# Tuning a minibinder against a small secreted protein

The target is a small secreted protein from leotiomyceta, or possibly one domain of it.

Target sequence: MRFSITSAVAVLAGLTTSASAFVMTTYSDIHCKDTVQDVNVWDSTCATWPKGFKSFKITTWGGTHQRAYFFAPGNCGNLFTAIGKGYVDSTTHDFELGGCYNFDNTAINAVASYSA

Starting binder: QKEEERKKLLKKLAEALKYLLSFFFEKDRQELKKEIEEALEEIKKVNEEEKKKIVQKLIAQFREYKKRYDDKDDDLHDALNQAVHLLYQLANQ

Here is the predicted structure of the unmutated complex.
């Protein structure tokens, strides 16, 4: 679908947004048994793990439409190479708080997220 | 060495912005393309302080687009996030 900048831009001035984070617990196994750490994933950042993790639970929602990207390599160089992605806010239901998620035994070595 | 990393980053950014432009109608696409090309050329010519100002202005503009189109296509949101992601890397060189 194509969008029009003219109809969207002419009305609004730019706005600053507050930084936000979602919180997850990471695990070294695929069934959320062997805890590695609790981590805040801040808006517009790349968090990395040299050894990685294999499963995670979201424990605190991020900001409105905050979208997380999960990476097998230990960098967030290109968001389109993520092995998984989804909204980490309370309104989209891509995830459930406390639910255990994994990517079929693939280690996750970096996570980035972005909100509005 | 830092200059080579900067050139690679600018190439990645140009590609990401071309993809982002594909989401807009032709008239808006041409206007945005011109604005982006002028900003990227200016970044090559200015000192680091002015580069950061130009980059932050683009980031703010794309964050506004994310809010404007927040109930629209997920692919557009990914394209905007990728552009912002690369702009942050450019600002932090």
């Amino acid at each position: 679908m194509r969008f029009s900048i003219t109809s969207a831009v002419a009305v609004l001035a730019g706005l600053t947004t507050s930084a936000s984070a979602f919180v997850m617990t990471t695990y070294s196994d695929i069934h959320c048994k062997d805890t590695v750490q609790d981590v805040n994933v801040w808006d517009s950042t790349c968090a990395t793990w040299p050894k990685g993790f294999k499963s995670f639970k979201i424990t605190t929602w991020g900001g409105t439409h905050q979208r997380a990207y999960f990476f097998a390599p230990g960098n967030c160089g290109n968001l389109f190479t993520a092995i998984g992605k989804g909204y980490v806010d309370s309104t989209t239901h891509d995830f459930e708080l406390g639910g255990c998620y994994n990517f079929d035994n693939t280690a996750i070595n970096a996570v980035a997220s972005y909100s509005a | 060495q830092k200059e080579e990393e900067r050139k690679k980053l600018l190439k990645k950014l140009a590609e990401a912005l071309k993809y982002l432009l594909s989401f807009f109608f032709e008239k808006d696409r041409q206007e945005l393309k011109k604005e982006i090309e002028e900003a990227l050329e200016e970044i090559k010519k200015v000192n680091e302080e002015e580069k950061k100002k130009i980059v932050q202005k683009l980031i703010a503009q794309f964050r506004e687009y994310k809010k404007r189109y927040d109930d629209k296509d997920d692919d557009l949101h990914d394209a905007l996030n990728q552009a912002v992601h690369l702009l942050y890397q450019l600002a932090n060189q």

All structures and binding effects described here are computed predictions, not experimental measurements.

## Trial 1: S22Q + L32Y

In the starting binder, our first reference, the Ser22 backbone hydrogen-bonds to target Arg2, and Leu32 rests against target Ile5. The mutant scores about level with the reference and is not kept. Neither new residue holds a contact and neighboring interactions go too, suggesting that the target's N-terminus contributes little.

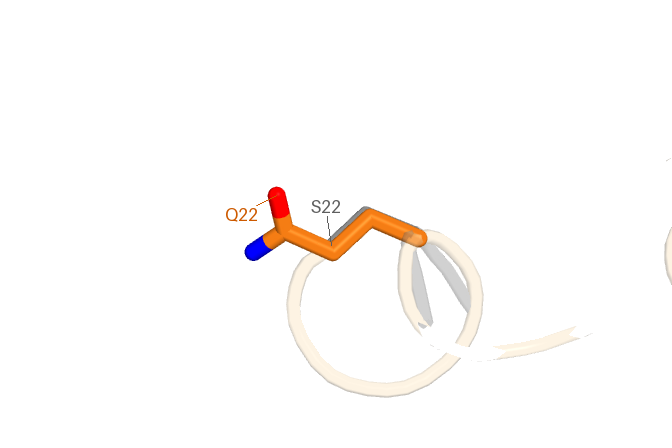
S22Q, with the old binder overlaid on the new pose, old side chain gray and new orange; target residues, blue elsewhere, are too distant to draw. Only one of the repeated predictions is pictured each time, with dashes for its possible hydrogen bonds; some don't hold up in repeat predictions, and the text doesn't count them.

## Trial 2: F25S + N81R

Binder loop residue Phe25 lies along target Arg2, Phe3 and Ser4, while Asn81 in helix 4 hydrogen-bonds to target Tyr69 and touches target Tyr114. The pair scores far below the reference. The binder cannot be placed reliably; arginine may be too long for the space by the tyrosines, but neither mutation is isolated.

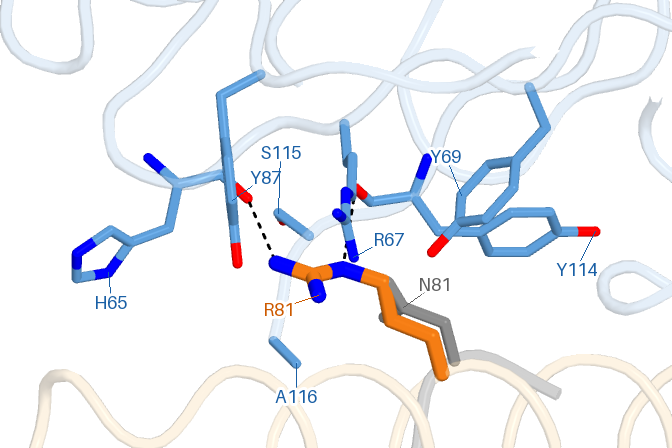
N81R among target residues including Arg67, Tyr69 and Tyr114.

## Trial 3: D74L + H85I

On binder helix 4, Asp74 hydrogen-bonds to target Tyr87, and His85 to target Tyr114 and the Cys76 backbone. This variant is predicted to bind more weakly. Its docking is uncertain, plausibly because aliphatic side chains cannot supply those bonds.

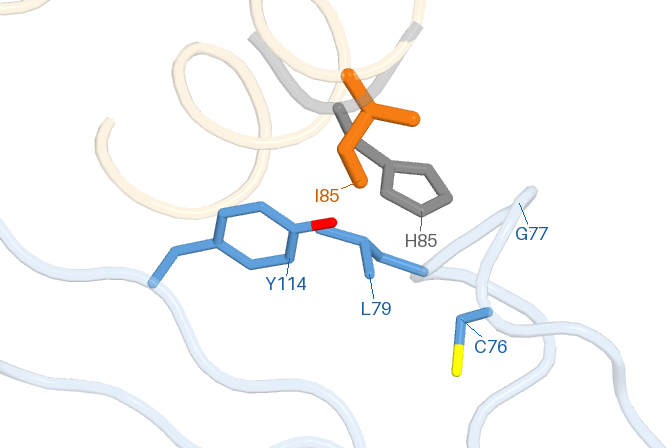
H85I with target Cys76, Gly77, Leu79 and Tyr114.

## Trial 4: F23L + Y65F

Binder Phe23 meets target Phe3 through packing and a backbone hydrogen bond, and binder Tyr65 grazes target Ile5. The result scores about the same, so the reference stays. Neither replacement keeps a contact, again suggesting a dispensable patch.

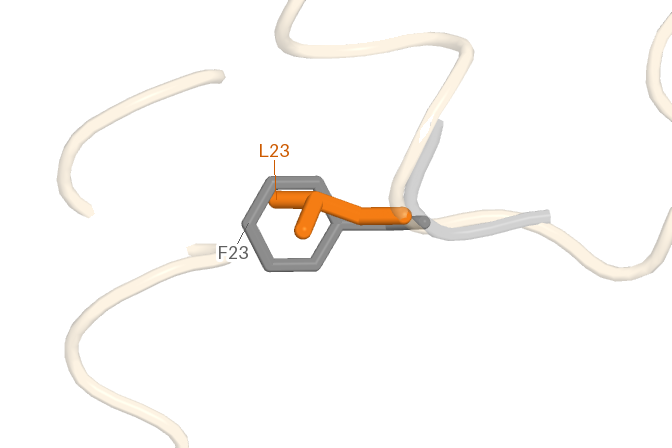
F23L, with the old binder overlaid on the new pose and no target residue near enough to draw.

## Trial 5: S22W + Q89L

Binder Ser22 has its backbone bond to target Arg2, while Gln89 skims target Cys76 and Gly77. The mutant scores below the reference. No dependable complex emerges, so contacts cannot explain the loss.

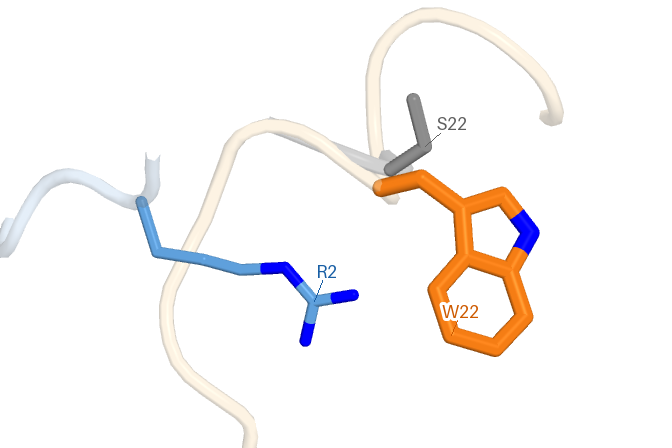
S22W beside target Arg2.

## Trial 6: F25S + E64K

Binder Phe25 lies on the target's N-terminus, and Glu64 in helix 3 touches target Leu12. This design is predicted to bind more tightly and becomes the reference. Both positions let go, and the binder shifts, bringing its Leu80 and Asn81 against target Ala116. Releasing the N-terminus may let helix 4 seat better. Since trial 2 shares F25S, suspicion there falls on N81R.

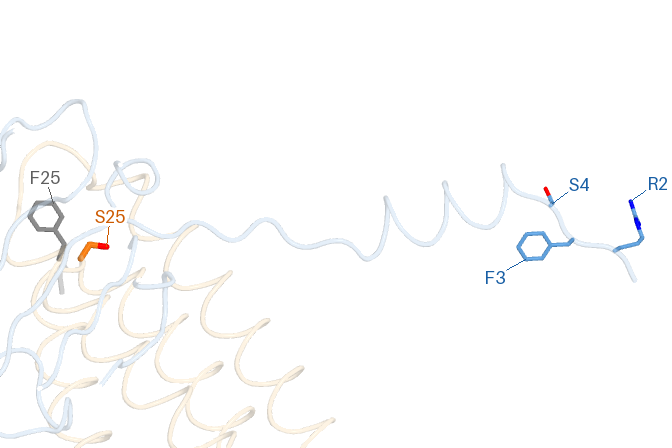
F25S with target Arg2, Phe3 and Ser4.

## Trial 7: D71Y + D74E

Asp71, in the binder loop before helix 4, has no stable partner; Asp74 bonds to target Tyr87. The pair scores far above the reference and is carried forward. As the binder resettles, Tyr71 lies against target His65, Tyr87 and Thr92, its backbone bonding to Tyr87, and Glu74 forms a salt bridge with target Arg67. Both the added aromatic surface and the longer acid may contribute.

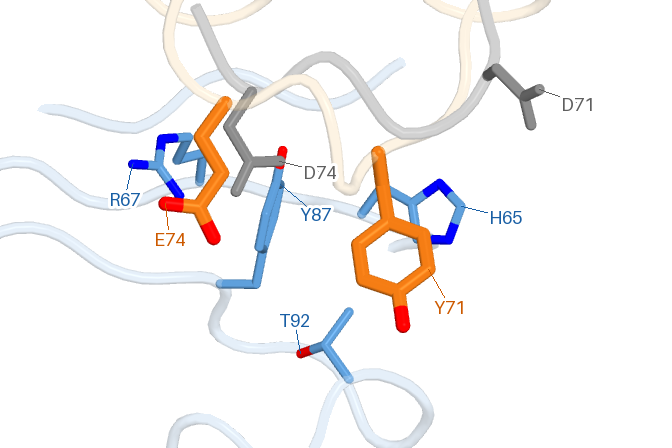
D71Y + D74E with target His65, Arg67, Tyr87 and Thr92.

## Trial 8: Q82S + Y88N

Binder Gln82 hydrogen-bonds to target Asn78 and the Leu79 backbone and contacts target Phe80; Tyr88 leans on target Ser44. Predicted binding is much weaker. In a shifted complex, Ser82 retains only Phe80 and Asn88 hardly reaches the target, so the smaller side chains probably leave this surface poorly covered.

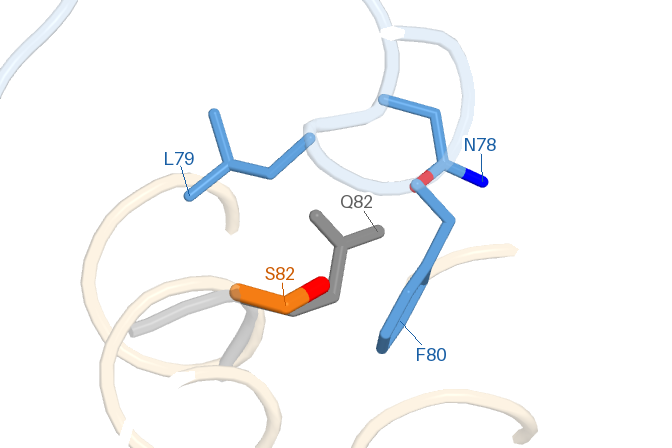
Q82S with target Asn78, Leu79 and Phe80.

## Trial 9: K52Q + L86Y

Binder Lys52 in helix 3 has no lasting target contact, and Leu86 just brushes target Gly77. Scoring above the reference, this variant takes its place. The new residues engage no more than the old, though a shift brings binder Asp78 against target Phe80 while other interactions lapse. The contacts offer no clear explanation.

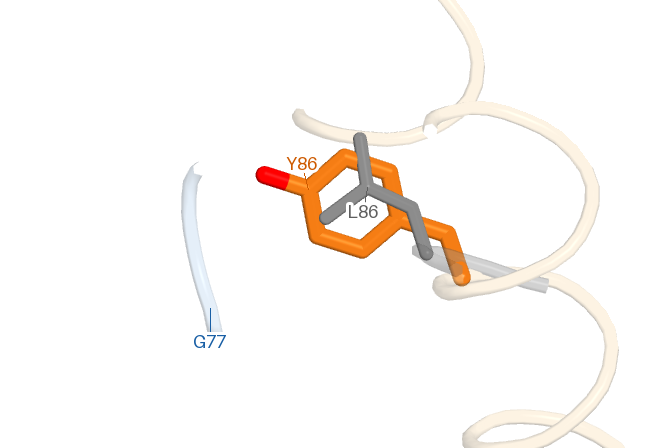
L86Y near target Gly77.

## Trial 10: K66T + Y71P

Binder Lys66 hydrogen-bonds to the backbone of target Ser115, and Tyr71 covers target His65, Tyr87 and Thr92. The mutant scores far below the reference. Thr66 disengages, Pro71 only grazes His65, and the displaced binder loses its Arg63 salt bridge to target Asp43. Lost reach, lost aromatic packing or proline's rigidity could each be responsible.

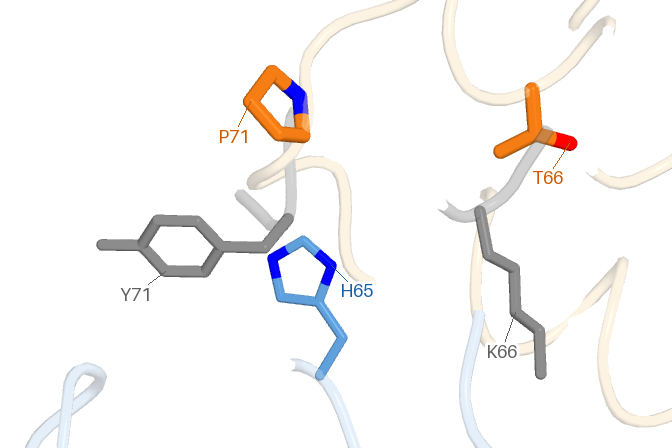
K66T + Y71P near target His65, with the old binder overlaid on the new pose.

## Trial 11: H77F + N81D

Binder His77 lightly touches target Tyr69 and Tyr87, while Asn81 sits against target Tyr69 and Tyr114. The design is predicted to bind more weakly. Phe77 packs against Tyr87 and Asp81 keeps the Tyr69 hydrogen bond, but binder Asp78 loses its packing there. A second negative charge one turn from Asp78 may be the cost.

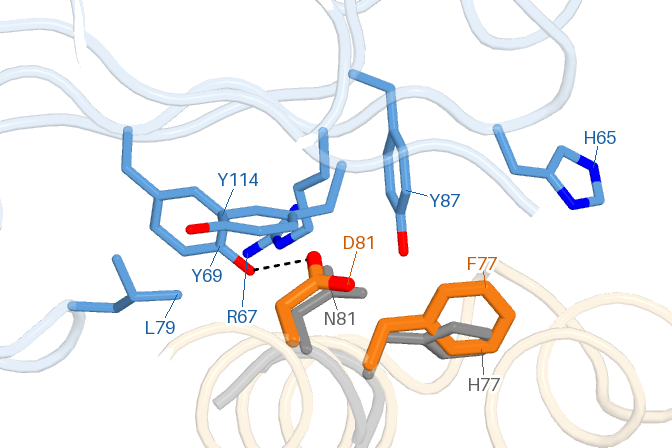
H77F + N81D among target residues including Tyr69, Tyr87 and Tyr114.

## Trial 12: Y19F + E74D

Tyr19 in binder helix 1 touches target Phe80, and Glu74 pairs with target Arg67. Together the mutations score far below the reference. Phe19 keeps its contact, but the binder shifts and Asp74 trades the salt bridge for a hydrogen bond to target Tyr87. Aspartate seems too short here, although the missing hydroxyl at 19 may also matter.

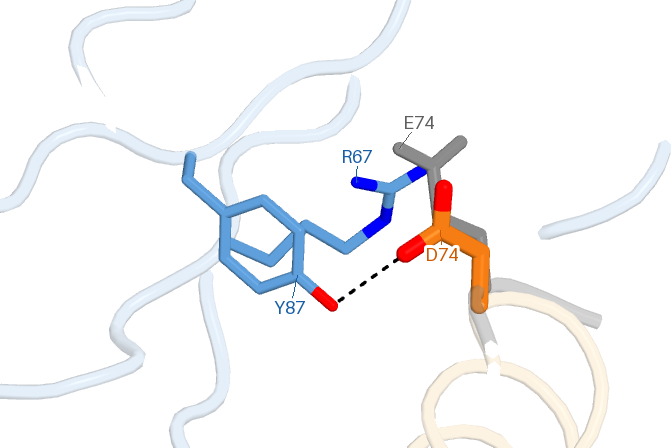
E74D with target Arg67 and Tyr87.

## Trial 13: Y19F + Y86W

Binder Tyr19 rests on target Phe80, and Tyr86 skims target Gly77. This pair scores below the reference. Both contacts persist, while binder Lys67 leaves target Ala116. The cause is unclear, but a second loss with Y19F cautions against blaming trial 12 on E74D alone.

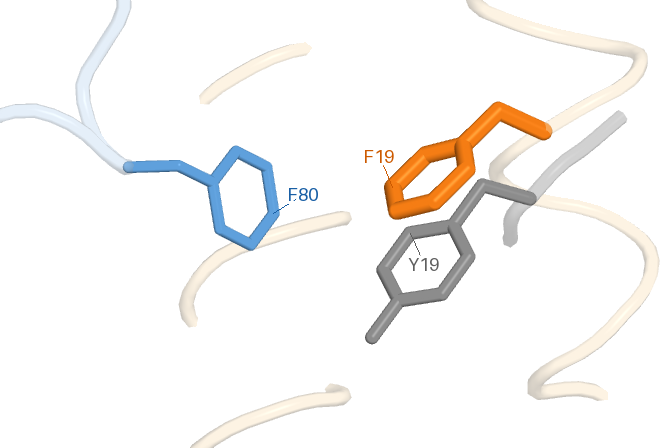
Y19F beside target Phe80.

## Trial 14: Y19N + E74I

The binder residues replaced are again Tyr19, against target Phe80, and Glu74, paired with target Arg67. Weaker binding is predicted. Asn19 scarcely reaches Phe80, and Ile74 touches target Arg67 and Tyr87 without a charge to offer. Packing alone may not replace the salt bridge, though the lost ring confounds the comparison.

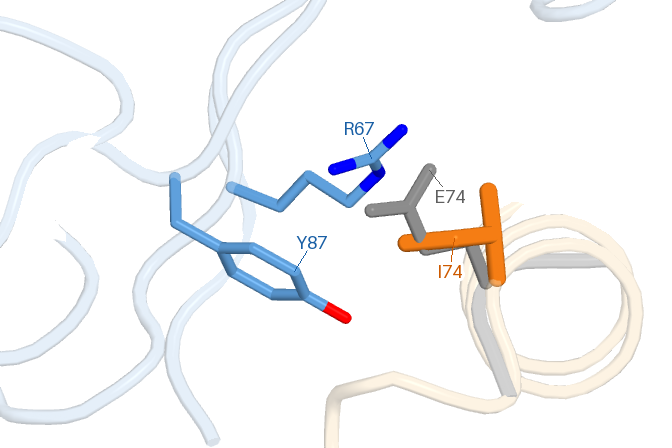
E74I with target Arg67 and Tyr87, the old binder overlaid on the new pose.

## Trial 15: Y71Q + N81L

Binder Tyr71 covers the patch around target Tyr87, and Asn81 hydrogen-bonds to target Tyr69. The variant scores far below the reference. Its placement is unreliable, perhaps because an aromatic anchor and a polar one disappear together.

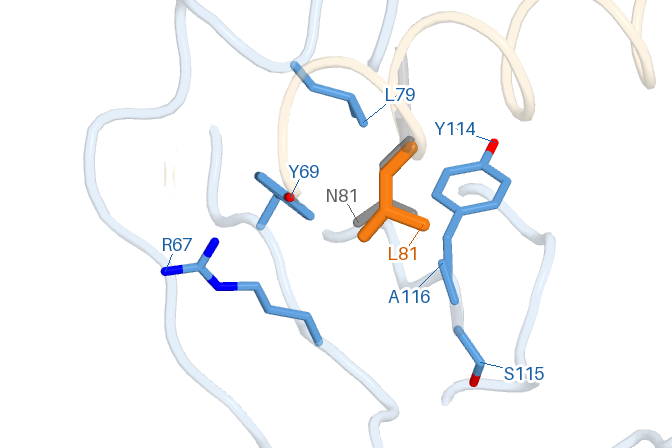
N81L among target residues including Tyr69, Leu79 and Tyr114.

## Trial 16: Q56A + Q82N

Binder Gln56 in helix 3 has no regular target partner; Gln82 now bonds to the backbone of target Gly77 and Leu79. The mutant is predicted to bind more tightly and becomes the reference. Asn82 keeps the Leu79 bond and packing, and a shift lets binder His85 touch target Leu79 and Tyr86 bond to the target's Asn78 backbone. A shorter amide may draw the helix closer while preserving a bond that serine loses, though Q56A could contribute.

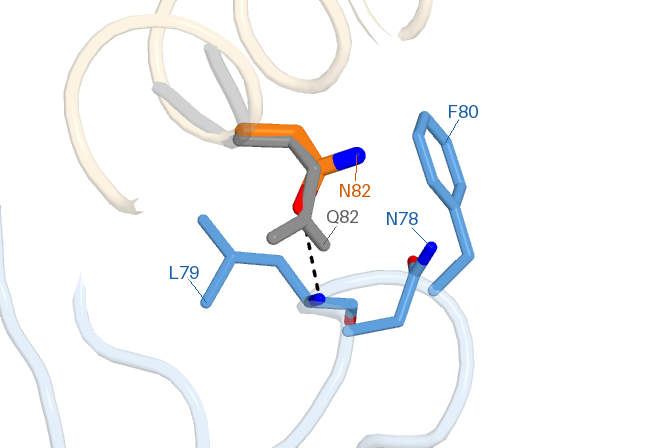
Q82N with target Asn78, Leu79 and Phe80, the old binder overlaid on the new pose.

## Trial 17: N81M + H85W

Binder Asn81 bonds to target Tyr69, and His85 to target Tyr114 and the Gly77 backbone. The pair scores far below the reference. No trustworthy arrangement results; larger, more hydrophobic side chains probably fit these hydrogen-bonding sites poorly.

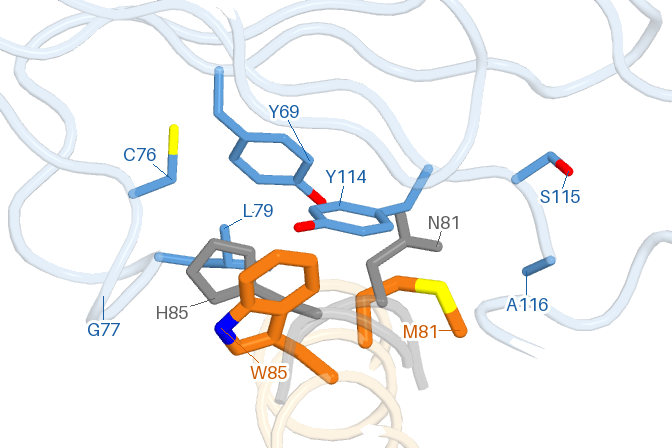
N81M + H85W among target residues including Tyr69, Cys76, Gly77 and Tyr114.

## The best design and what the target wants

The best design comes from trial 16. It carries F25S + K52Q + Q56A + E64K + D71Y + D74E + Q82N + L86Y and scores far above the start, with a confidently predicted interface.

Final binder: QKEEERKKLLKKLAEALKYLLSFFSEKDRQELKKEIEEALEEIKKVNEEEKQKIVAKLIAQFRKYKKRYDYKDEDLHDALNNAVHYLYQLANQ

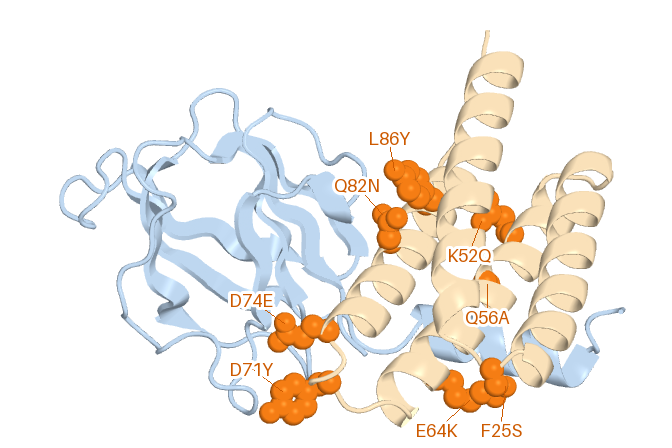
The final complex, with the target pale blue, the binder pale orange and side chains changed from the start as orange spheres.

The predictions favor an interface carried by binder helix 4 and the loop before it, although paired mutations make each single preference an inference. They favor tyrosine at 71 against target His65, Tyr87 and Thr92, and glutamate at 74 to reach target Arg67. Binder Asp78, never varied, pairs with target Arg67 and Lys85.

Further along, compact hydrogen-bonding side chains fare best: Asn81 for target Tyr69, Asn82 for the target's Leu79 backbone, and His85 for target Gly77 and Tyr114. Binder tyrosines 19, 86 and 88 meet target Phe80, Asn78 and Ser44 respectively, while the long basic side chains at 63, 66 and 67 engage target Asp43 and the C-terminus.

Contacts with the target's N-terminus appear largely expendable. The predictions disfavor designs that remove the ring at 71, shorten or neutralize the acid at 74, put charged or hydrophobic residues at 81, replace His85 with a hydrophobic residue, or give up Tyr19.